The target was an Agenet domain-containing protein.

Target sequence: MTNKFKRGQQVEICSKEEGFENSYFPATIISEINKNNEYIVQFNTLLGEDEQRPLREFRSAADIRPVPPEIESIKYEVSDAVDAYANDGWWKGMVVKVVYGGRYQVKFDGGGRGGEVEVKKYLGSYLRVHQDWVDDHWVCSHKNLNSKLPCQCCARGQIIILR

Starting minibinder sequence: EDEGLLSESQRKAFRAARRLLVKAFKEKDIDKAYEYIKEALKAYLVARGLDPEKVFSNPELAAKQFSRLLRRFRFPFFSFLDDFDDFFRGR

Folding the sequences together gives this model.
């Protein structure tokens, strides 16, 4: 089996299970891949059952992705797909309003009871551009918000277009 | 080492608890959603070697353990937790 991740590597854990596929939890690889094609991961902040030590889990490579490339100095616009950092992880949402003071209202589908929409405010420092890890490469969601322009953050990967 | 990893019986119980949380999340009838959450919390507590009756008889402890349940399973209950917190506190 292919060993895609190395011990000590920072990764994000995402579930393919329905209802959970829009969250990404920072973790560290702490084992080599085993015969069942699984790693042991240790979550960076999420606690285990003793409520004191970091949670550890067996996870298949399919539930693991690299840390996405950093995209700096982007001001968010309405309809931008973002991840908001809360509750030990990143949660995919959509910007629905730009407010003063560098704050944004973010909508989370299914964040309320019965599938109702949840809206919360975040400082831009708690947001990042949402990126998908598909077939071992990054796909940036900005393209969906601005269908006329190629997503420059994906094209550069390392350099943020300020302007 | 396997410290902090779940046993086979714990994994089974945690999967059952997660399925009940998914049911509660999708349930529009709030009383029925509370029943699913109570069942999920009970399964989770038993798998951790805790006594559900002692937990449920203490509203503050029940609310704390419910909050932990949601975080442990990475459930997207941003404001949903506030609705059910009142339930466990007897409000």
């Amino acid at each position: 089996m292919t060993n895609k991740f190395k011990r000590g590597q920072q990764v994000e854990i995402c579930s393919k299970e329905e209802g959970f596929e829009n969250s990404y939890f920072p973790a560290t690889i702490i084992s080599e891949i085993n015969k069942n094609n699984e790693y042991i991961v240790q979550f960076n902040t999420l606690l285990g059952e003793d409520e004191q030590r970091p949670l550890r889990e067996f996870r298949s490579a399919a539930d693991i992705r690299p840390v996405p490339p950093e995209i700096e100095s982007i001001k968010y616009e309405v309809s931008d797909a973002v991840d908001a950092y809360a509750n030990d992880g990143w949660w995919k949402g959509m910007v629905v309003k730009v407010v003063y003071g560098g704050r944004y209202q973010v909508k989370f589908d299914g964040g309320g009871r019965g599938g109702e929409v949840e809206v919360k405010k975040y400082l831009g420092s708690y947001l990042r551009v949402h990126q998908d890890w598909v077939d071992d490469h990054w796909v940036c969601s900005h393209k969906n918000l601005n269908s006329k322009l190629p997503c420059q953050c994906c094209a550069r990967g390392q350099i943020i277009i300020l302007r | 080492e396997d410290e902090g990893l779940l046993s086979e019986s714990q994994r089974k119980a945690f999967r059952a608890a997660r399925r009940l949380l998914v049911k509660a999340f999708k349930e529009k009838d709030i009383d029925k959603a509370y029943e699913y959450i109570k069942e999920a919390l009970k399964a989770y507590l038993v798998a951790r070697g805790l006594d559900p009756e002692k937990v449920f008889s203490n509203p503050e402890l029940a609310a704390k353990q419910f909050s932990r349940l949601l975080r442990r399973f990475r459930f997207p209950f941003f404001s949903f937790l506030d609705d059910f917190d009142d339930f466990f506190r007897g409000r």

All structures and binding effects described here were computed, and none were measured.

## Variant 1: R72→Q

Binder R72, in helix 4, formed salt bridges with target E49 and E57 and lay against L55. Its replacement by glutamine was predicted to be strongly unfavorable, so the starting design remained the current lead. No reliable binding pose emerged, probably because a neutral amide could not replace the positive charge between two glutamates.

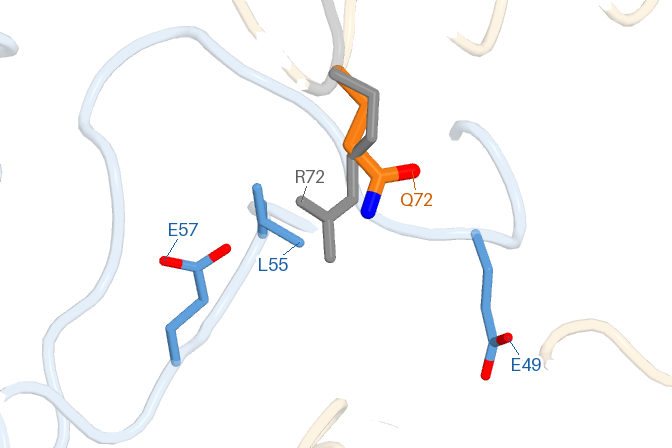
R72→Q beside target E49, L55 and E57, with the old side chain gray, the new one orange and target residues blue. Throughout, dashed lines are the polar contacts of just the one model drawn; the description keeps to bonds found in a majority of the models.

## Variant 2: K26→F

Binder K26, in helix 1, formed a salt bridge with target E18. Swapped into the current lead, K26→F greatly impaired predicted binding. The binder could not be placed with confidence; lost charge pairing or poorly accommodated aromatic bulk may have been responsible.

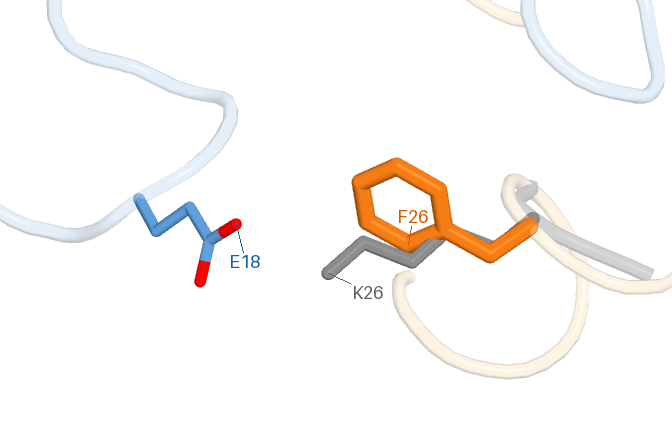
K26→F near target E18, with the variant superimposed on the earlier pose.

## Variant 3: F77→K + D83→E

Neither binder F77, in a loop, nor D83, in helix 5, contacted the target consistently. The variant was predicted to bind about as tightly as the current lead and was not retained. E83 formed a salt bridge with target R113, but binder R48 lost a hydrogen bond to the target E49 backbone, so gains and losses may have balanced.

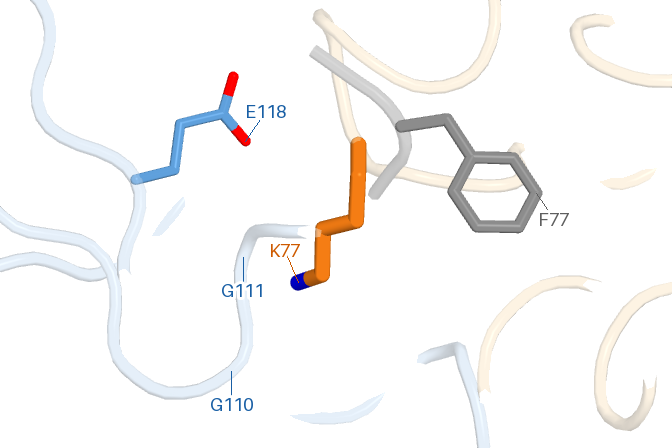
F77→K with target G110, G111 and E118.

## Variant 4: E1→I + E3→Q

In the binder's N-terminal loop, E1 had no steady partner and E3 grazed target R53 and R56. The replacements had essentially no predicted effect and were set aside. I1 stayed free and Q3 only brushed target R56, suggesting that these side chains contributed little here.

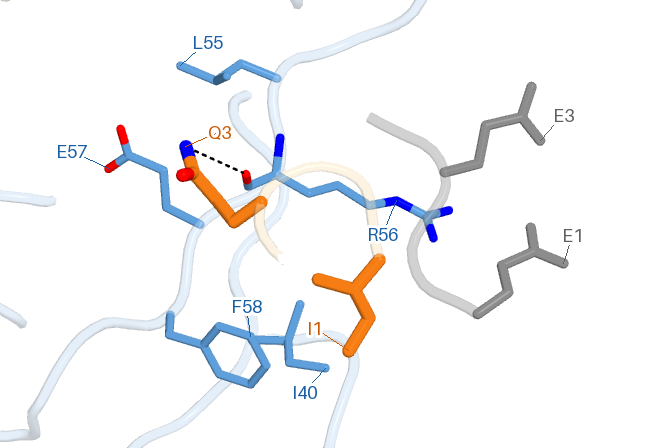
E1→I + E3→Q near target I40 and L55 through F58, with the old binder superimposed on the new pose.

## Variant 5: E1→A + F25→Y

Binder E1 lacked stable contacts, whereas F25, in helix 1, rested on target G110 and G111 and shared a backbone hydrogen bond with G114. Introducing both replacements left predicted binding about the same, and the current lead stood. A1 remained free. Y25 kept the backbone bond and added hydrogen bonds to the target G110 and G111 backbones; the retained ring probably explained the tolerance.

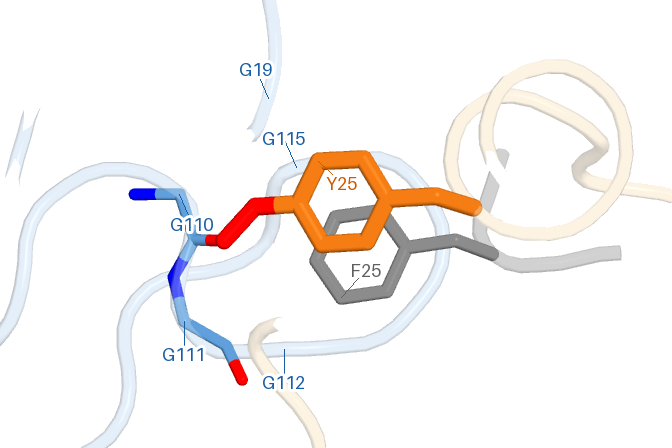
F25→Y with target G19, G110, G111, G112 and G115.

## Variant 6: F14→Q + F25→R

In binder helix 1, F14 lay against target E49, and F25 against the target's glycine-rich loop. The modelled complex was weaker than that of the current lead. Q14 only skimmed target E57, while R25 hydrogen-bonded to the target G19 and G110 backbones. The pose shifted, breaking salt bridges from binder R48 and R72 to target E51 and E57, respectively. Removing either ring could have contributed.

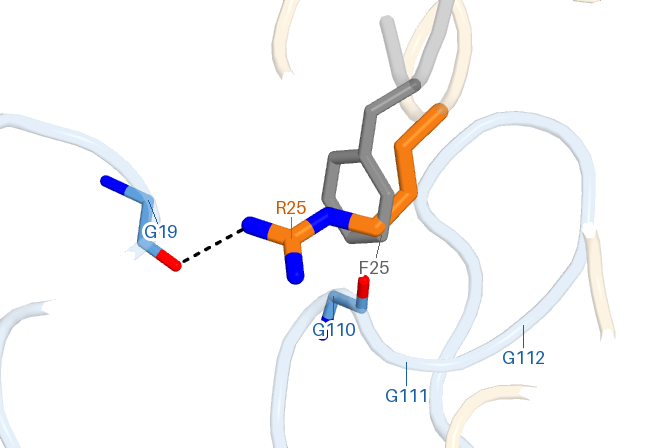
F25→R with target G19, G110, G111 and G112.

## Variant 7: K42→R

Binder K42, in helix 2, made no persistent target contact. K42→R was predicted to be neutral and was not kept. Arginine likewise found no partner, consistent with a charge-preserving replacement away from the interface.

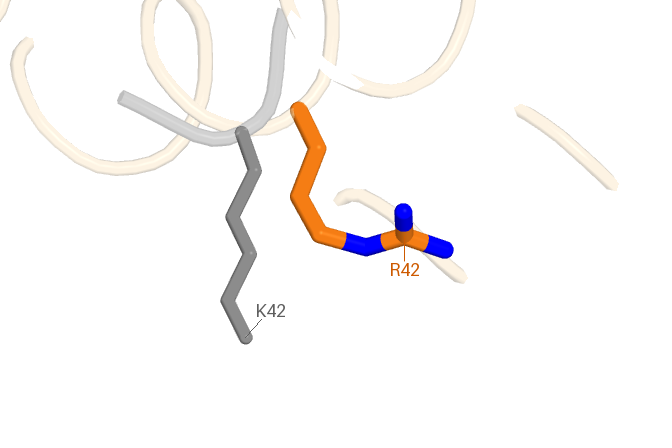
K42→R, with no target residue near enough to draw.

## Variant 8: K28→R

Binder loop residue K28 touched target G114 and hydrogen-bonded through its backbone to R113. Placed in the current lead, K28→R did not appreciably alter predicted binding and was set aside. R28 still touched target G114 and bonded to its backbone, so either long basic side chain appeared to serve.

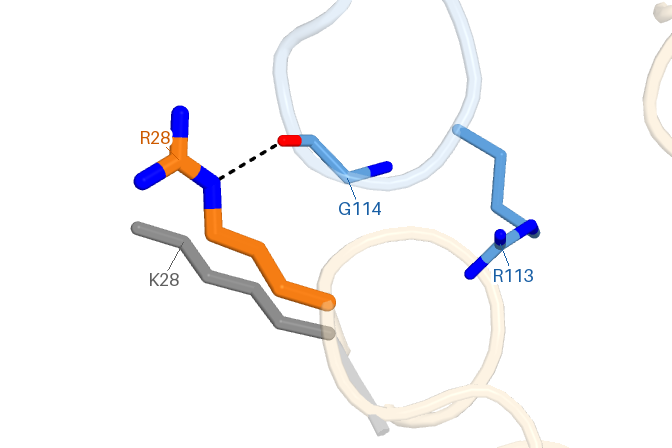
K28→R with target R113 and G114.

## Variant 9: L5→W + F75→Q

Binder loop residue L5 nestled against target I40, R56, E57 and F58, while binder F75, in another loop, contacted target F20. The variant was predicted to bind far less tightly than the current lead. Its pose was uncertain. Tryptophan may have crowded its site, or glutamine may have sacrificed aromatic packing; the effects were not separated.

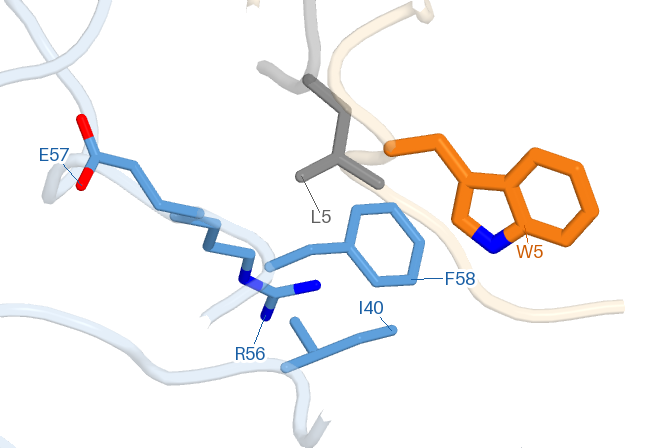
L5→W with target I40, R56, E57 and F58.

## Variant 10: R19→Q + R74→Q

Binder R19, in helix 1, had no steady partner. Binder loop residue R74 touched target F25 and L46 and paired with E57, but lay close to the positive R59. The predicted effect was favorable, and this variant became the current lead. Q19 stayed free, Q74 lay against target S15 and F25, and binder D82 gained a salt bridge to target K120, although binder K26 lost its bridge to target E18. Relief of repulsion from R59 was a plausible cause, but neither replacement was tested alone.

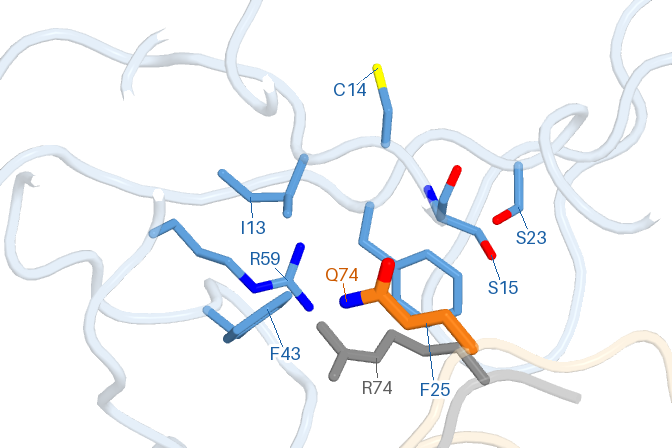
R74→Q with target S15, S23, F25, F43 and R59.

## Variant 11: F25→Y + Y44→E

Binder F25 now contacted target F20, G111 and G112, and binder Y44, in helix 2, hydrogen-bonded to target E49. Swapped into the current lead, the pair severely impaired predicted binding. Y25 again bonded to the glycine-rich loop, whereas E44 held no contact. Since Y25 had been tolerated earlier, the likelier, though unproven, cause was exchanging a hydrogen-bond donor for a negative charge near target E49.

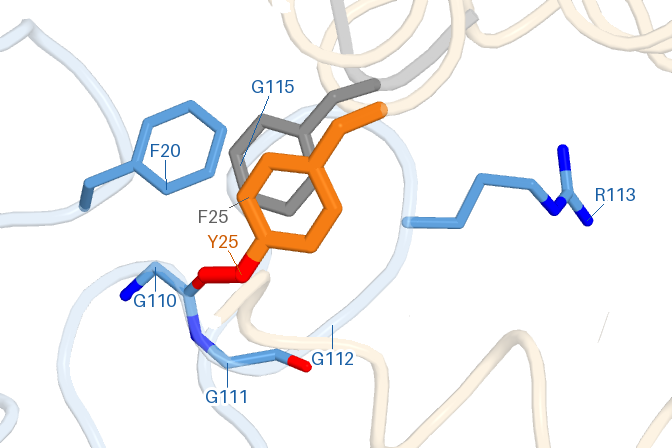
F25→Y with target F20, G110 through R113, and G115.

## Variant 12: F78→Q

Binder F78, in helix 5, sat among target W91, F108, E118 and K120. The resulting complex was predicted to be less tight than the current lead's. Q78 only grazed target N87 and K120, suggesting that this aromatic pocket needed a large nonpolar occupant.

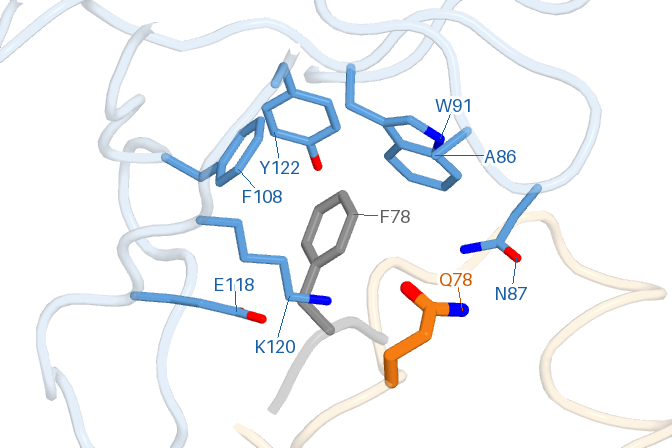
F78→Q with target N87, W91, F108, E118, K120 and Y122.

## Variant 13: E3→S + A24→E

Binder E3 now formed a salt bridge with target R53, while binder A24, in helix 1, had no stable contact. The combination was computed to be unfavorable. S3 merely brushed target R56. E24 paired with target R113, but binder I30 lost its packing there, and the new bridge apparently did not offset the losses.

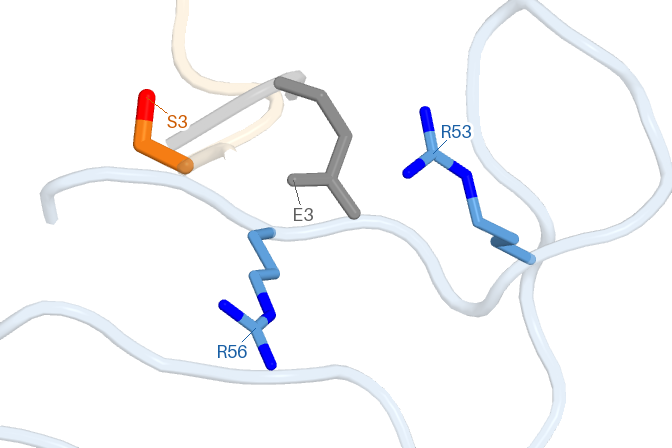
E3→S with target R53 and R56.

## Variant 14: D83→E

Binder D83 scarcely reached target R113. Introduced alone, D83→E boosted predicted binding and was carried into the current lead. E83 formed a salt bridge with R113, probably owing to its extra methylene, and the binder E27 backbone gained a hydrogen bond to the same arginine. Variant 3 had included this replacement without benefit, so its value seemed to depend on the surrounding sequence.

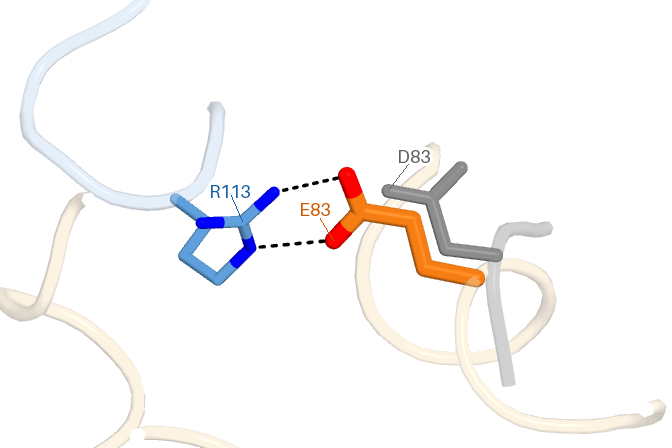
D83→E with target R113.

## Variant 15: F78→Q

In the updated lead, binder F78 contacted target W91, F108, G111, E118 and K120. The glutamine variant was predicted to bind much less tightly. Q78 again made only glancing contact with target N87 and K120. Binder F77 moved against target W91 but apparently could not compensate for the missing ring.

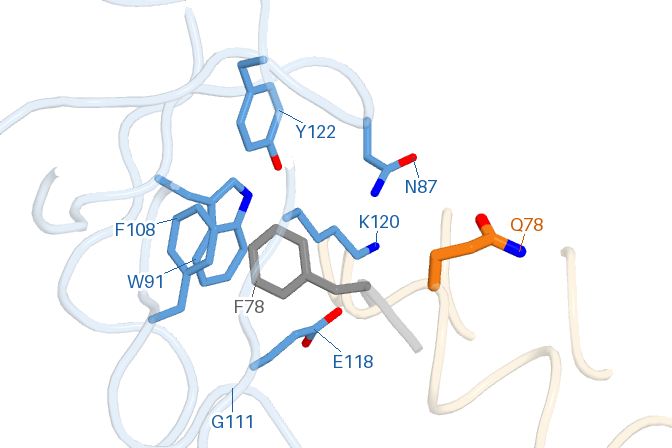
F78→Q with target N87, W91, F108, G111, E118 and K120.

## Variant 16: G4→D + F77→K

Among the binder's loop residues, G4 lightly touched target R56, and F77 now rested on target N87. The pair was predicted to be favorable, and the variant became the current lead. D4 had no steady partner. K77 lay along target W91 and hydrogen-bonded to the G19 backbone, while binder P76 gained contacts with target F25 and N87. Lysine plausibly suited a site offering both an aromatic face and a backbone carbonyl, although its contribution was not isolated and variant 3 had shown no gain with it.

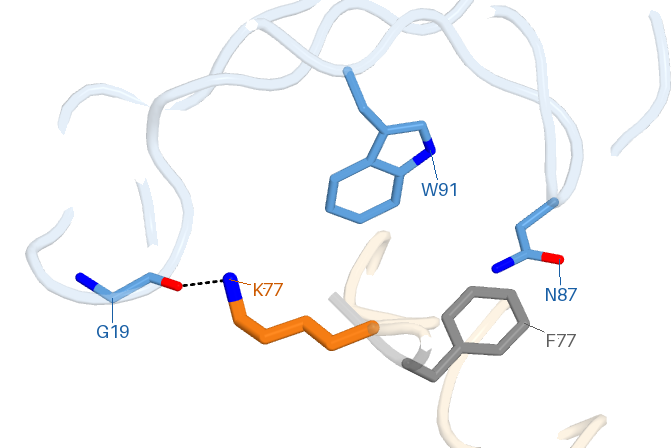
F77→K with target G19, N87 and W91.

## Variant 17: F25→N

Binder F25 lay against target G112 and R113 and retained its backbone bond to G114. Swapped into the current lead, F25→N impaired predicted binding. N25 preserved that bond but lost the packing, suggesting that a small amide could not cover the loop as an aromatic ring did.

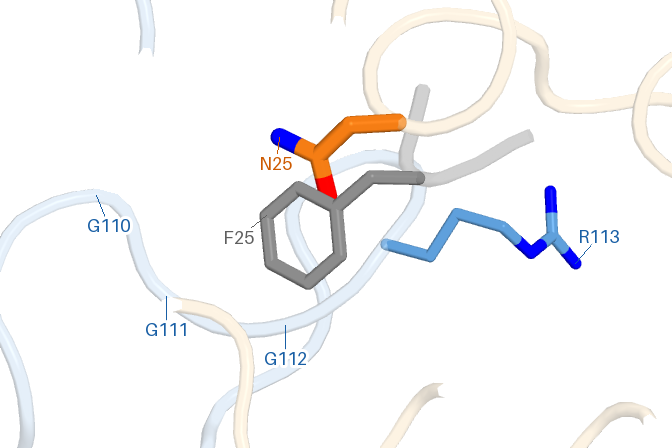
F25→N with target G110, G111, G112 and R113.

## Variant 18: E27→V + R72→V

The backbone of binder loop residue E27 bonded to target R113, and binder R72 still bridged target E49 and E57. The modelled complex was far weaker than that of the current lead. No dependable pose was found. Loss of the R72 charge probably sufficed, given variant 1, leaving the effect of E27→V unknown.

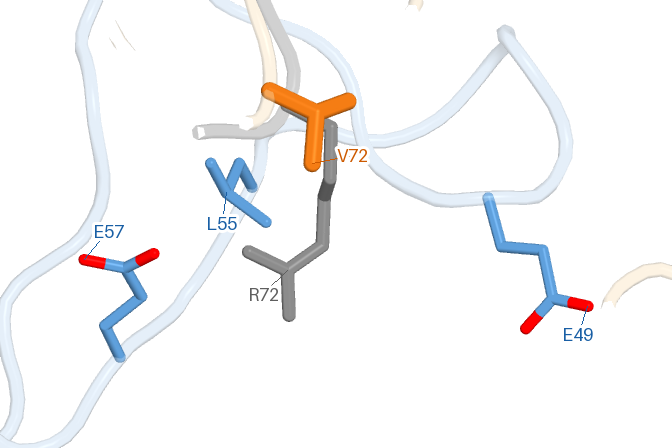
R72→V with target E49, L55 and E57.

## Final design and target preferences

Variant 16 was the best design overall, carrying G4→D + R19→Q + R74→Q + F77→K + D83→E. It was predicted to bind far better than the starting design, with a confidently modelled interface.

Final sequence: EDEDLLSESQRKAFRAARQLLVKAFKEKDIDKAYEYIKEALKAYLVARGLDPEKVFSNPELAAKQFSRLLRRFQFPKFSFLDEFDDFFRGR

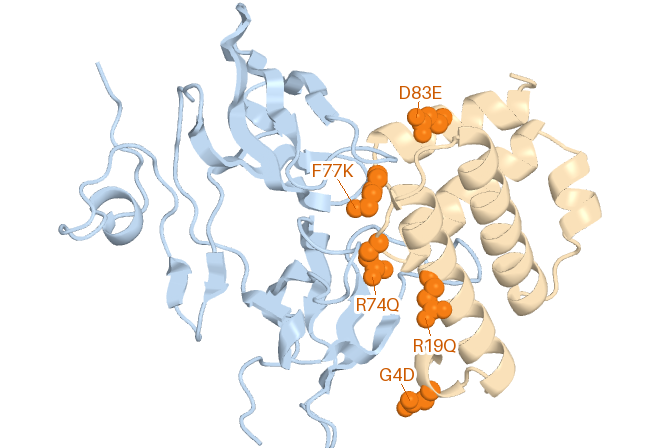
The final complex, with the target pale blue, the binder pale orange and side chains differing from the start as orange spheres.

The predictions favored positive charge and hydrogen-bond donors facing target E49, E51 and E57. Binder R72 had the clearest support, with Y44, R48 and R68 engaging the same acidic patch. They also favored aromatic rings at binder position 78, against target W91 and F108, and at binder position 25, over the target's glycine-rich loop. Glutamate at binder position 83 reached target R113. Neutral Q74 near target R59 and K77 beside target W91 accompanied gains, though only in paired replacements.

The predictions argued against neutralizing binder R72, replacing the rings at 25 or 78 with polar amides, or placing phenylalanine at 26. Less directly, they disfavored an acid at 44 and the combination of a bulkier residue at 5 with loss of the ring at 75.